User: The target is an antibiotic biosynthesis monooxygenase from an Acidobacteriota bacterium: MKDEPNIARLWTGQTTHQEAEAYYRHVREKVIPKLKEIEGHKAAYVLCRPIGERIEFLVMTVWDSMTSIRKFAGAEAERAVVAPEAKAVLFSFDEFVRHYEILS

The starting binder is a nanobody: EVQLQESGGGLVQAGGSLRLSCAASGRIDSIAAVGWFRQAPGKEREFVAEISWLIGYGYYADSVKGRFTISRDNAKNTVYLQMNSLKPEDTAVYYCAARTYASREYDYWGQGTQVTVSS

Modelled complex:
């Protein structure tokens, strides 16, 4: 029986320098714990880098299938899930995410 | 509701090094960033460096880039300012300050520690 690859779900958003801590705190304290409750969720990685006067965040979550992602994101899985708390501190963000099969 | 206490100041010769500490207590969970400022006699207080509390991203004034390093010890709720290649122009009272998520301004300040760099 062939195993399906795990799926990486990538989203980016930007904050000002001043709002970066509030955004990361929200993700760490509210988003990541809720993801862990969803069957099929495997991991979450929050990356950041400076871009001029802003901070770019890349959030990569890892899932066992697109079916599991839809439990989180709904039927239109490519649409980003961005909580109101996050929208309040984001300067800009992806409205749509990208999914990748993890080969290694 | 955030309390800050500086330490580590003193007299040092030009070219030398000092390490300042800023111990934070009270509502630690409210802290978004800790910064260092300095004020020389007859001059305005100026920004030196800042570290974001959770992310750990440091930001520096141009006058100290490459010579000063800001860091945080997560276990001790303490921020450090490593000052290398000190110059007489670095002589000042150094203050640590905390910026909170609520106000987004530096509202909490330490008492200051004197750094004197002799030529």
């Amino acid at each position: 029986m062939k195993d399906e690859p795990n799926i990486a779900r990538l989203w980016t958003g930007q904050t000002t320098h001043q709002e970066a801590e509030a955004y990361y705190r929200h993700v760490r304290e509210k988003v990541i714990p809720k993801l862990k409750e969803i069957e099929g969720h495997k991991a979450a990685y929050v990356l950041c880098r400076p871009i001029g006067e802003r901070i770019e965040f890349l959030v990569m979550t890892v899932w066992d299938s697109m079916t599991s992602i839809r439990k989180f994101a709904g039927a239109e899985a490519e649409r980003a899930v961005v909580a109101p708390e996050a929208k309040a501190v984001l300067f800009s963000f992806d409205e749509f995410v990208r999914h990748y099969e993890i080969l290694s | 509701e955030v309390q800050l206490q500086e330490s580590g100041g003193g007299l040092v010769q030009a070219g030398g090094s000092l390490r300042l500490s800023c111990a934070a207590s009270g509502r630690i969970d409210s802290i978004a960033a800790v910064g260092w400022f300095r004020q020389a006699p007859g001059k305005e207080r100026e920004f030196v460096a800042e570290i974001s509390w959770l992310i750990g991203y440091g930001y520096y004034a141009d006058s100290v880039k490459g010579r000063f390093t800001i860091s945080r010890d997560n276990a001790k709720n303490t921020v450090y300012l490593q000052m290398n290649s000190l110059k007489p122009e670095d002589t000042a009272v150094y203050y640590c300050a905390a910026r909170t998520y609520a106000s987004r301004e530096y509202d909490y300040w330490g008492q200051g520690t004197q750094v004197t760099v002799s030529s």

Where do they meet?

Expert: The site combines a helical stretch of the target, from His17 to Arg28, with the strand residues Cys48, Arg49, Pro50, Ile55 and Phe57. The nanobody's CDR2 gathers around target Glu21 and reaches across to the strands, while CDR3 touches the helix at Glu19, Glu21, Ala22 and Arg25. Numbering runs sequentially along each chain, without an antibody scheme. All structures and binding effects here are computed by a predictive model, not measured.

User: What happens when the binder's Ile55, in CDR2, goes to Trp?

Expert: Predicted affinity falls. The isoleucine nestles against the target's Ala20, Glu21, Tyr24 and Phe57, and its backbone hydrogen-bonds to Glu21. With tryptophan, the model cannot place the binder reliably, so the new contacts are unknown. The double ring is probably too bulky for this largely hydrophobic spot.

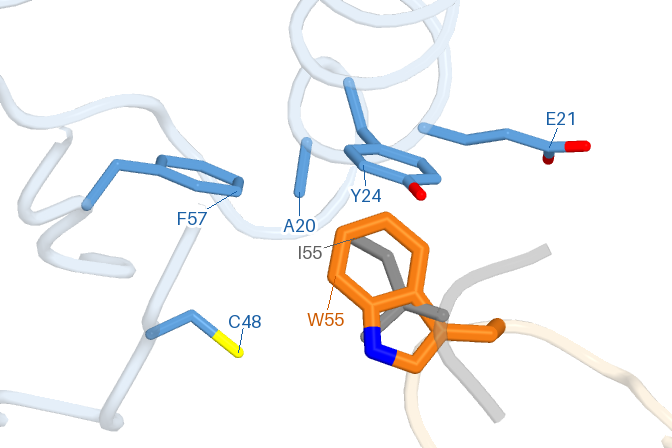
Binder Ile55 to Trp near target Ala20, Glu21, Tyr24 and Phe57, with the old side chain gray, the new one orange and target residues blue. Throughout, dashed lines are the polar contacts of just the one model drawn; the text follows the consensus of the predictions, so the two can differ.

User: And Tyr57 to Val, further along that loop?

Expert: This variant is predicted to bind more weakly than the starting design. The tyrosine lies against the target's Pro50 and Ile55, while the valine variant has no dependable pose. A short, branched side chain may be unable to cover the strand surface as a ring does.

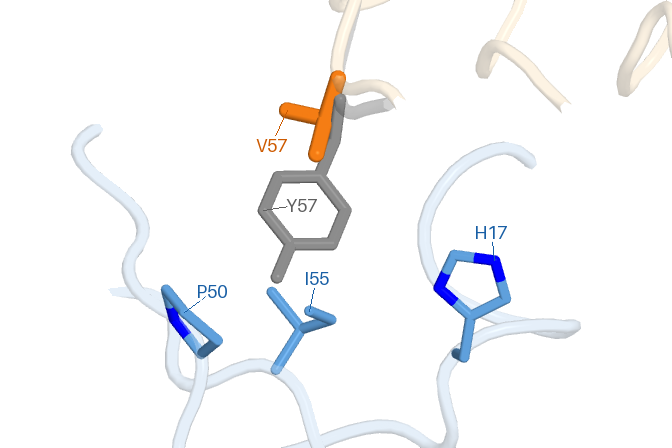
Tyr57 to Val, overlaid on the earlier pose, near target His17, Pro50 and Ile55.

User: How about the binder's Ile55 to Tyr?

Expert: Predicted affinity drops, and the binding mode becomes uncertain. Tyrosine is smaller than tryptophan but still longer and flatter than isoleucine. Both results suggest that the space beside target Tyr24 and Phe57 suits a compact aliphatic group.

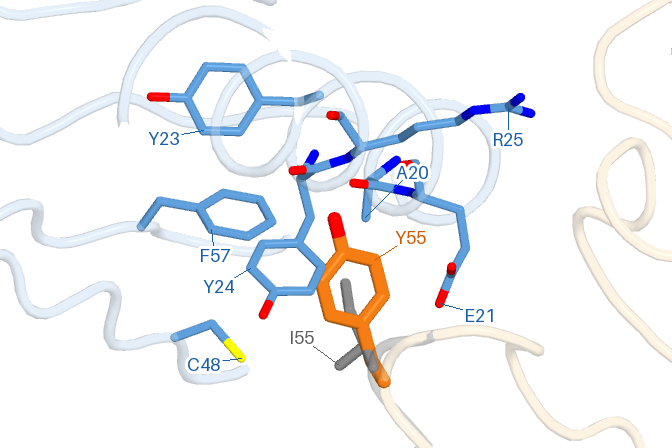
Binder Ile55 to Tyr, overlaid on the earlier pose, near target Ala20, Glu21, Tyr24 and Phe57.

User: What does Trp53 to Tyr do in CDR2?

Expert: It lowers predicted affinity. Trp53 hydrogen-bonds to target Glu21 through its backbone, which tyrosine could also do, yet the variant has no clear placement. The contacts don't explain this, though the tryptophan may support the loop's shape.

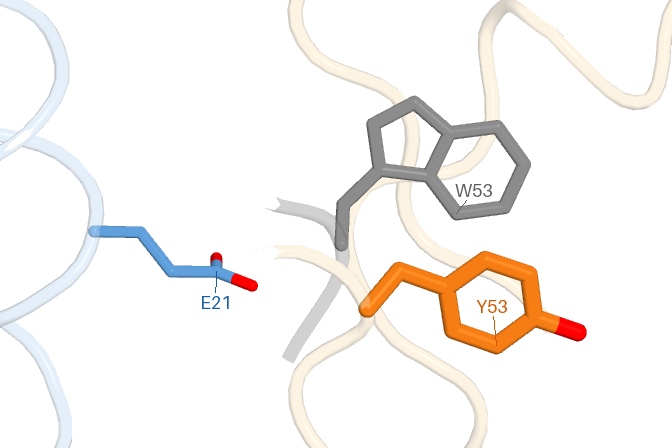
Trp53 to Tyr beside target Glu21.

User: What about its neighbor, Leu54 to Arg?

Expert: Predicted affinity rises, making this variant the current lead. Leucine touches the target's Glu21, Tyr24 and Arg28. Arginine keeps the backbone hydrogen bond to Glu21 and rests against Tyr24 and Arg28, despite bringing a positive charge close to the latter. Its long stem can plausibly stand in for leucine, but the contacts don't show why it does better.

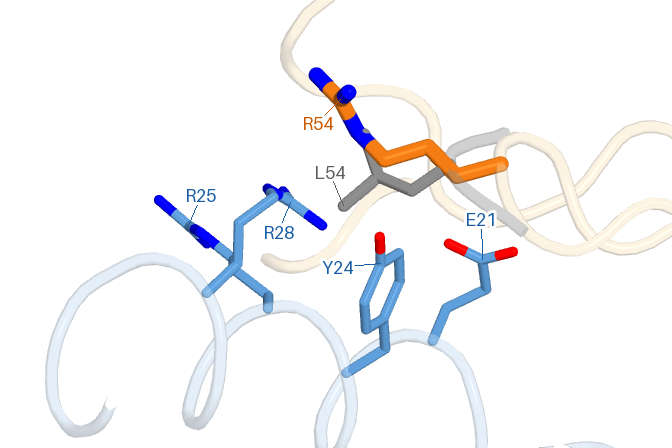
Leu54 to Arg among target Glu21, Tyr24, Arg25 and Arg28.

User: In CDR3, what comes of Tyr101 to Phe?

Expert: Predicted affinity rises sharply, and the current lead now carries Arg54 and Phe101. In the preceding lead, the tyrosine hydrogen-bonds to target Glu21 and lies over Glu21, Ala22 and Arg25. Phenylalanine gives up the bond but keeps the packing. The ring seems to be what matters, and the hydroxyl may cost more to strip of water than its bond repays.

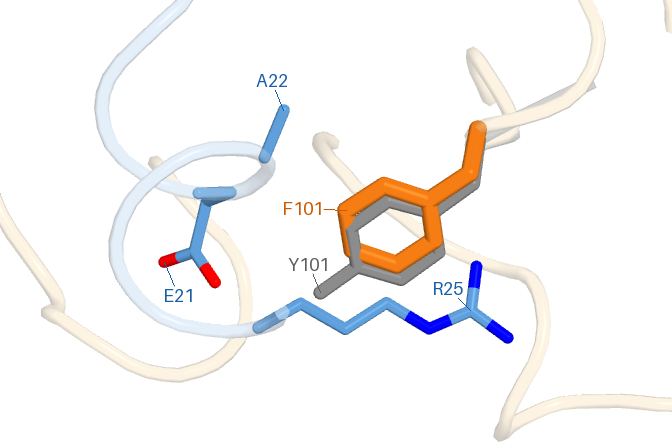
Tyr101 to Phe against target Glu21, Ala22 and Arg25.

User: Staying in CDR3, how does Arg104 to Asn fare?

Expert: There is a steep fall in predicted affinity. Arg104 forms a salt bridge with target Glu19, and with asparagine the model finds no convincing arrangement for the complex. Being short and neutral, asparagine cannot supply that charge pairing, which likely accounts for the loss.

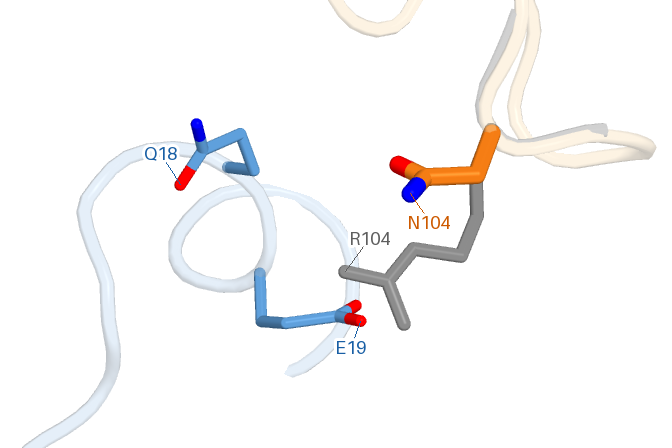
Arg104 to Asn, overlaid on the earlier pose, near target Gln18 and Glu19.

User: What about Ala32 to Val, in CDR1?

Expert: Predicted binding is much weaker. The alanine only grazes target Glu21, yet the valine variant cannot be positioned with confidence. So faint a contact explains little, but there may be no room for a larger side chain where the loops meet the helix.

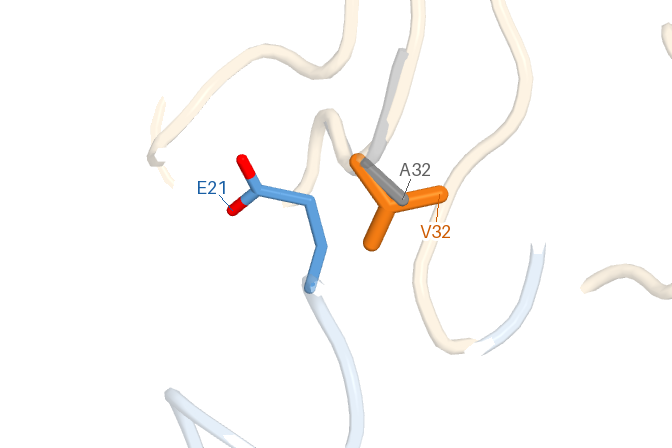
Ala32 to Val, overlaid on the earlier pose, near target Glu21.

User: Back in CDR2, what is the effect of Ser52 to Ile?

Expert: Predicted affinity declines. Serine touches target Glu21 and hydrogen-bonds to it, whereas isoleucine contacts His17 and Glu21 without that bond. Elsewhere, binder Glu50 gains a hydrogen bond to His17, and Arg54 gains contact with Glu21. However, binder Trp53 loses its backbone bond to Glu21, and binder Ile55 loses its packing there. Isoleucine branches close to the backbone, which may nudge the loop out of position.

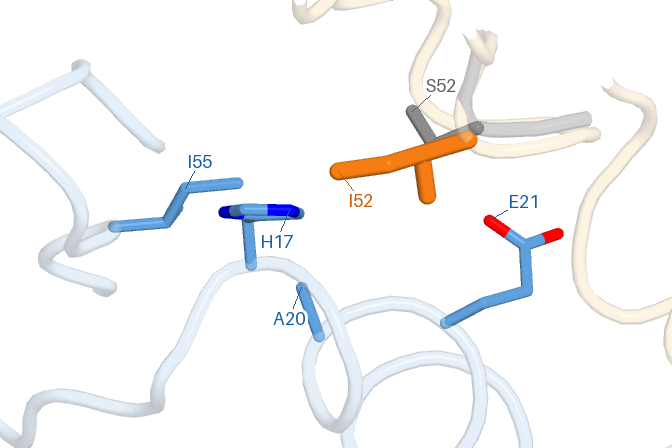
Ser52 to Ile near target His17, Ala20, Glu21 and Ile55.

User: And Arg54 to Asn?

Expert: That mutation brings a large drop in predicted affinity. In the current lead, Arg54 leans on target Arg28 and bonds to Glu21 through its backbone. Asparagine removes the like-charge pairing but leaves no trustworthy pose. Leucine and arginine both offer more hydrocarbon surface, so packing may matter more here than avoiding repulsion.

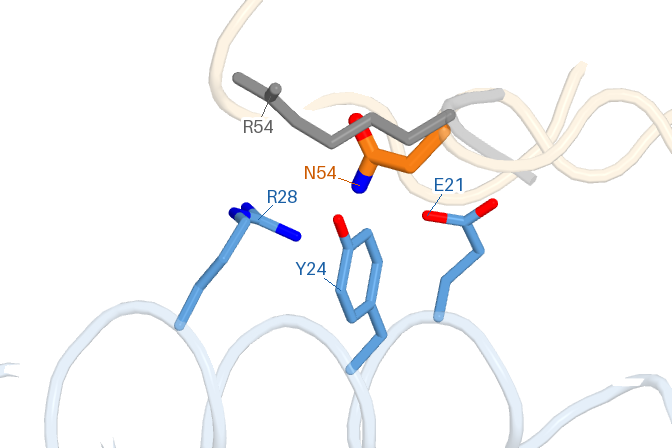
Arg54 to Asn, overlaid on the earlier pose, near target Glu21, Tyr24 and Arg28.

User: What does the binder's Ile55 to Tyr do with Arg54 and Phe101 in place?

Expert: Predicted affinity falls far below that of the current lead. Isoleucine still sits against the target's Ala20, Glu21, Tyr24 and Phe57, and tyrosine again leaves the docking unresolved. The mutations elsewhere apparently make no room for a ring.

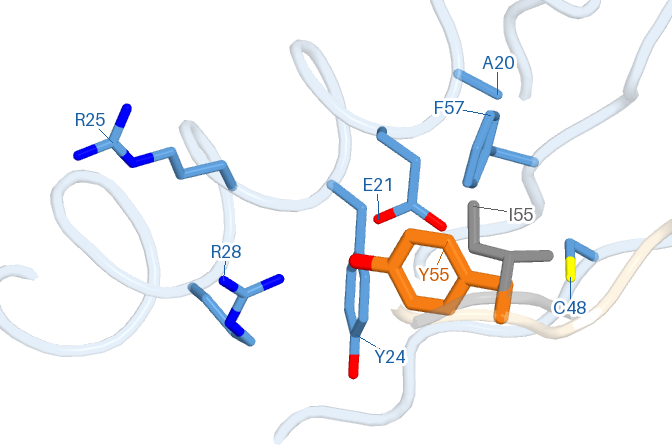
Binder Ile55 to Tyr, overlaid on the lead's pose, near target Ala20, Glu21, Tyr24 and Phe57.

User: How does Ser52 to His turn out?

Expert: It weakens predicted binding considerably. Histidine could in principle replace serine's hydrogen bond to target Glu21, but no reliable complex emerges. Its rigid, polar ring may fit poorly so close to the helix.

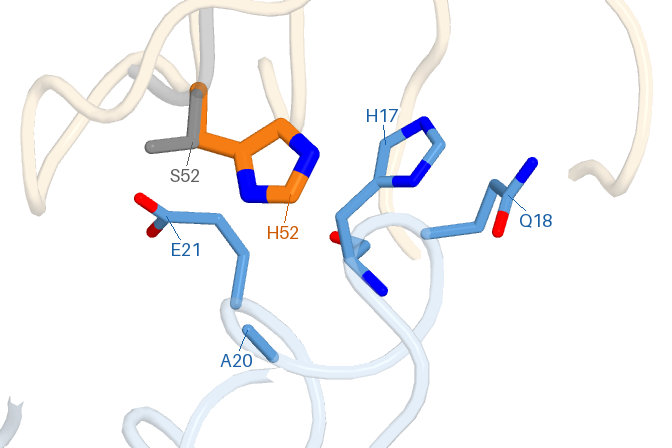
Ser52 to His, overlaid on the earlier pose, near target His17, Gln18, Ala20 and Glu21.

User: And Ser52 to Gly?

Expert: Predicted affinity is about unchanged, so the current lead keeps serine. Glycine loses the hydrogen bond and only brushes target Glu21. This suggests that the serine's bond adds little, and that its loss alone does not account for the isoleucine result.

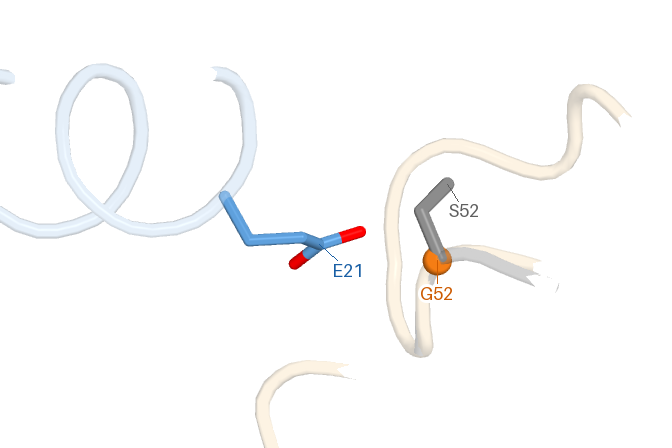
Ser52 to Gly beside target Glu21.

User: What happens with the binder's Tyr57 to Phe?

Expert: Predicted affinity goes down. Both rings lie along the target's Cys48, Arg49, Pro50 and Ile55, but in the current lead the tyrosine also hydrogen-bonds to the backbone of Cys48. With the packing preserved, that missing bond is the likely cause. The same mutation helps at binder position 101, so a hydroxyl's worth seems to depend on its partner and surroundings.

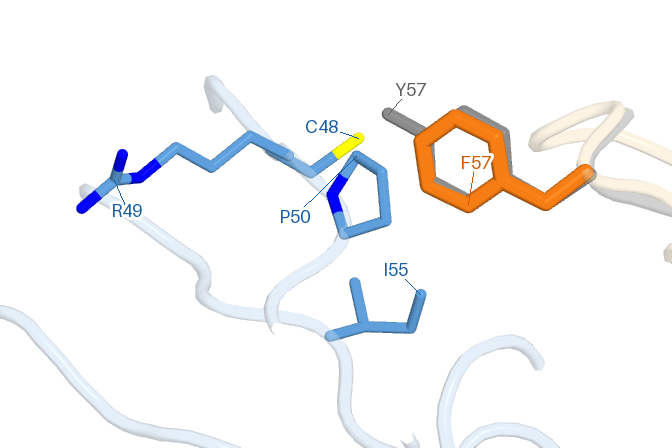
Tyr57 to Phe along target Cys48, Arg49, Pro50 and Ile55.

User: What about Ser52 to Leu?

Expert: Predicted affinity rises, and Leu52 joins Arg54 and Phe101 in the current lead. Leucine trades serine's hydrogen bond for packing against target His17 as well as Glu21, and binder Glu50 gains a hydrogen bond to His17. Isoleucine makes those gains too, but leucine spares the neighboring contacts with Glu21. Branching one carbon further out probably lets it fill the space without disturbing the loop.

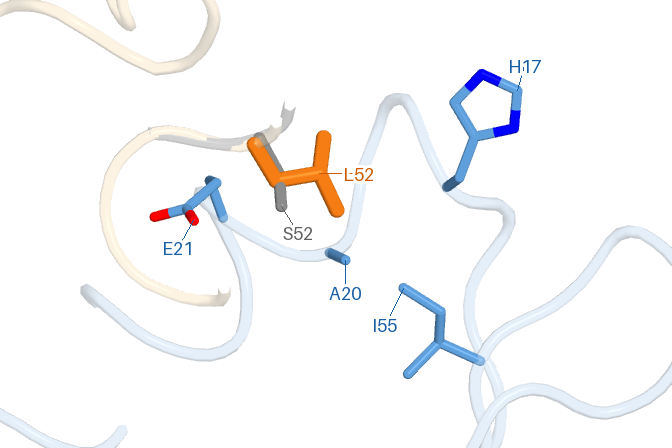
Ser52 to Leu near target His17, Ala20, Glu21 and Ile55.

User: What does Arg104 to Lys do?

Expert: Predicted affinity holds roughly steady, and arginine stays in the current lead. Lysine keeps the salt bridge to target Glu19, though not arginine's additional packing there. Taken with the asparagine variant, this points to a long, positively charged side chain as the requirement.

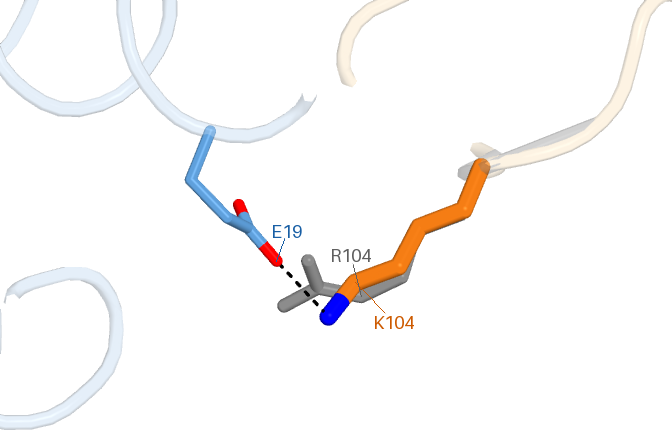
Arg104 to Lys beside target Glu19.

User: And Ala32 to Lys?

Expert: Predicted affinity falls a long way. Alanine makes only glancing contact with target Glu21, and although lysine might pair with that acid, the model settles on no firm pose. Since valine also does badly, crowding is a reasonable guess.

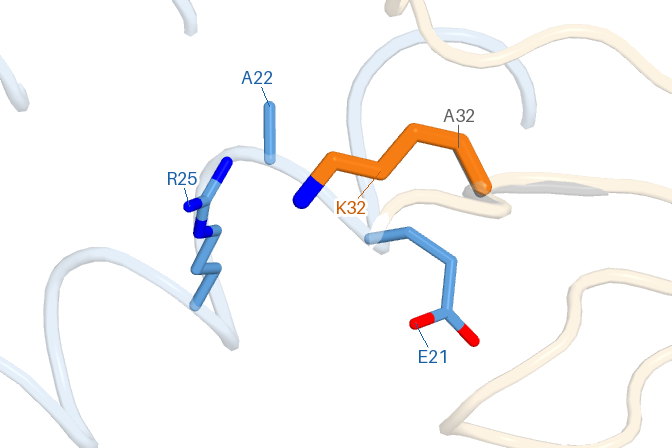
Ala32 to Lys, overlaid on the earlier pose, near target Glu21, Ala22 and Arg25.

User: Which design comes out best overall?

Expert: The one combining Ser52 to Leu, Leu54 to Arg and Tyr101 to Phe. Its predicted affinity is far above that of the starting design, and its interface is modelled with confidence.

Its sequence is: EVQLQESGGGLVQAGGSLRLSCAASGRIDSIAAVGWFRQAPGKEREFVAEILWRIGYGYYADSVKGRFTISRDNAKNTVYLQMNSLKPEDTAVYYCAARTFASREYDYWGQGTQVTVSS

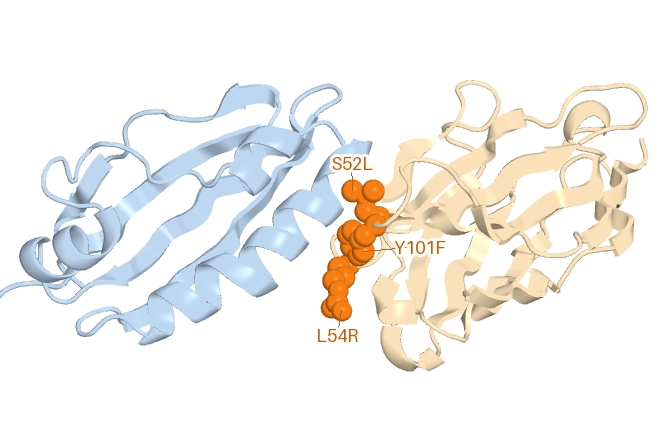
The whole final complex, with the target pale blue, the binder pale orange and the side chains that differ from the start as orange spheres.

User: So what does this target want from a binder?

Expert: The predictions favor a CDR2 whose backbone at positions 53 to 55 hydrogen-bonds to target Glu21, with close packing around it. On the binder, that means leucine at 52 to reach the target's His17, tryptophan retained at 53, and compact isoleucine at 55 against the target's Ala20, Tyr24 and Phe57. Position 54 does best with arginine, even beside target Arg28, while tyrosine at 57 covers the strand and bonds to the backbone of target Cys48.

In CDR3, they favor phenylalanine at 101 over the target's Glu21, Ala22 and Arg25, and arginine or lysine at 104 to pair with Glu19. Binder Glu50 and Tyr59 also contact target His17, and binder Arg99 bonds to the backbone of target Gln18, but no variant tests their importance.

The binder changes to avoid, by these predictions, are enlarging Ala32, putting isoleucine or histidine at 52, placing large rings at 55, giving up the tyrosine at 57, and shortening 54 or 104 to asparagine.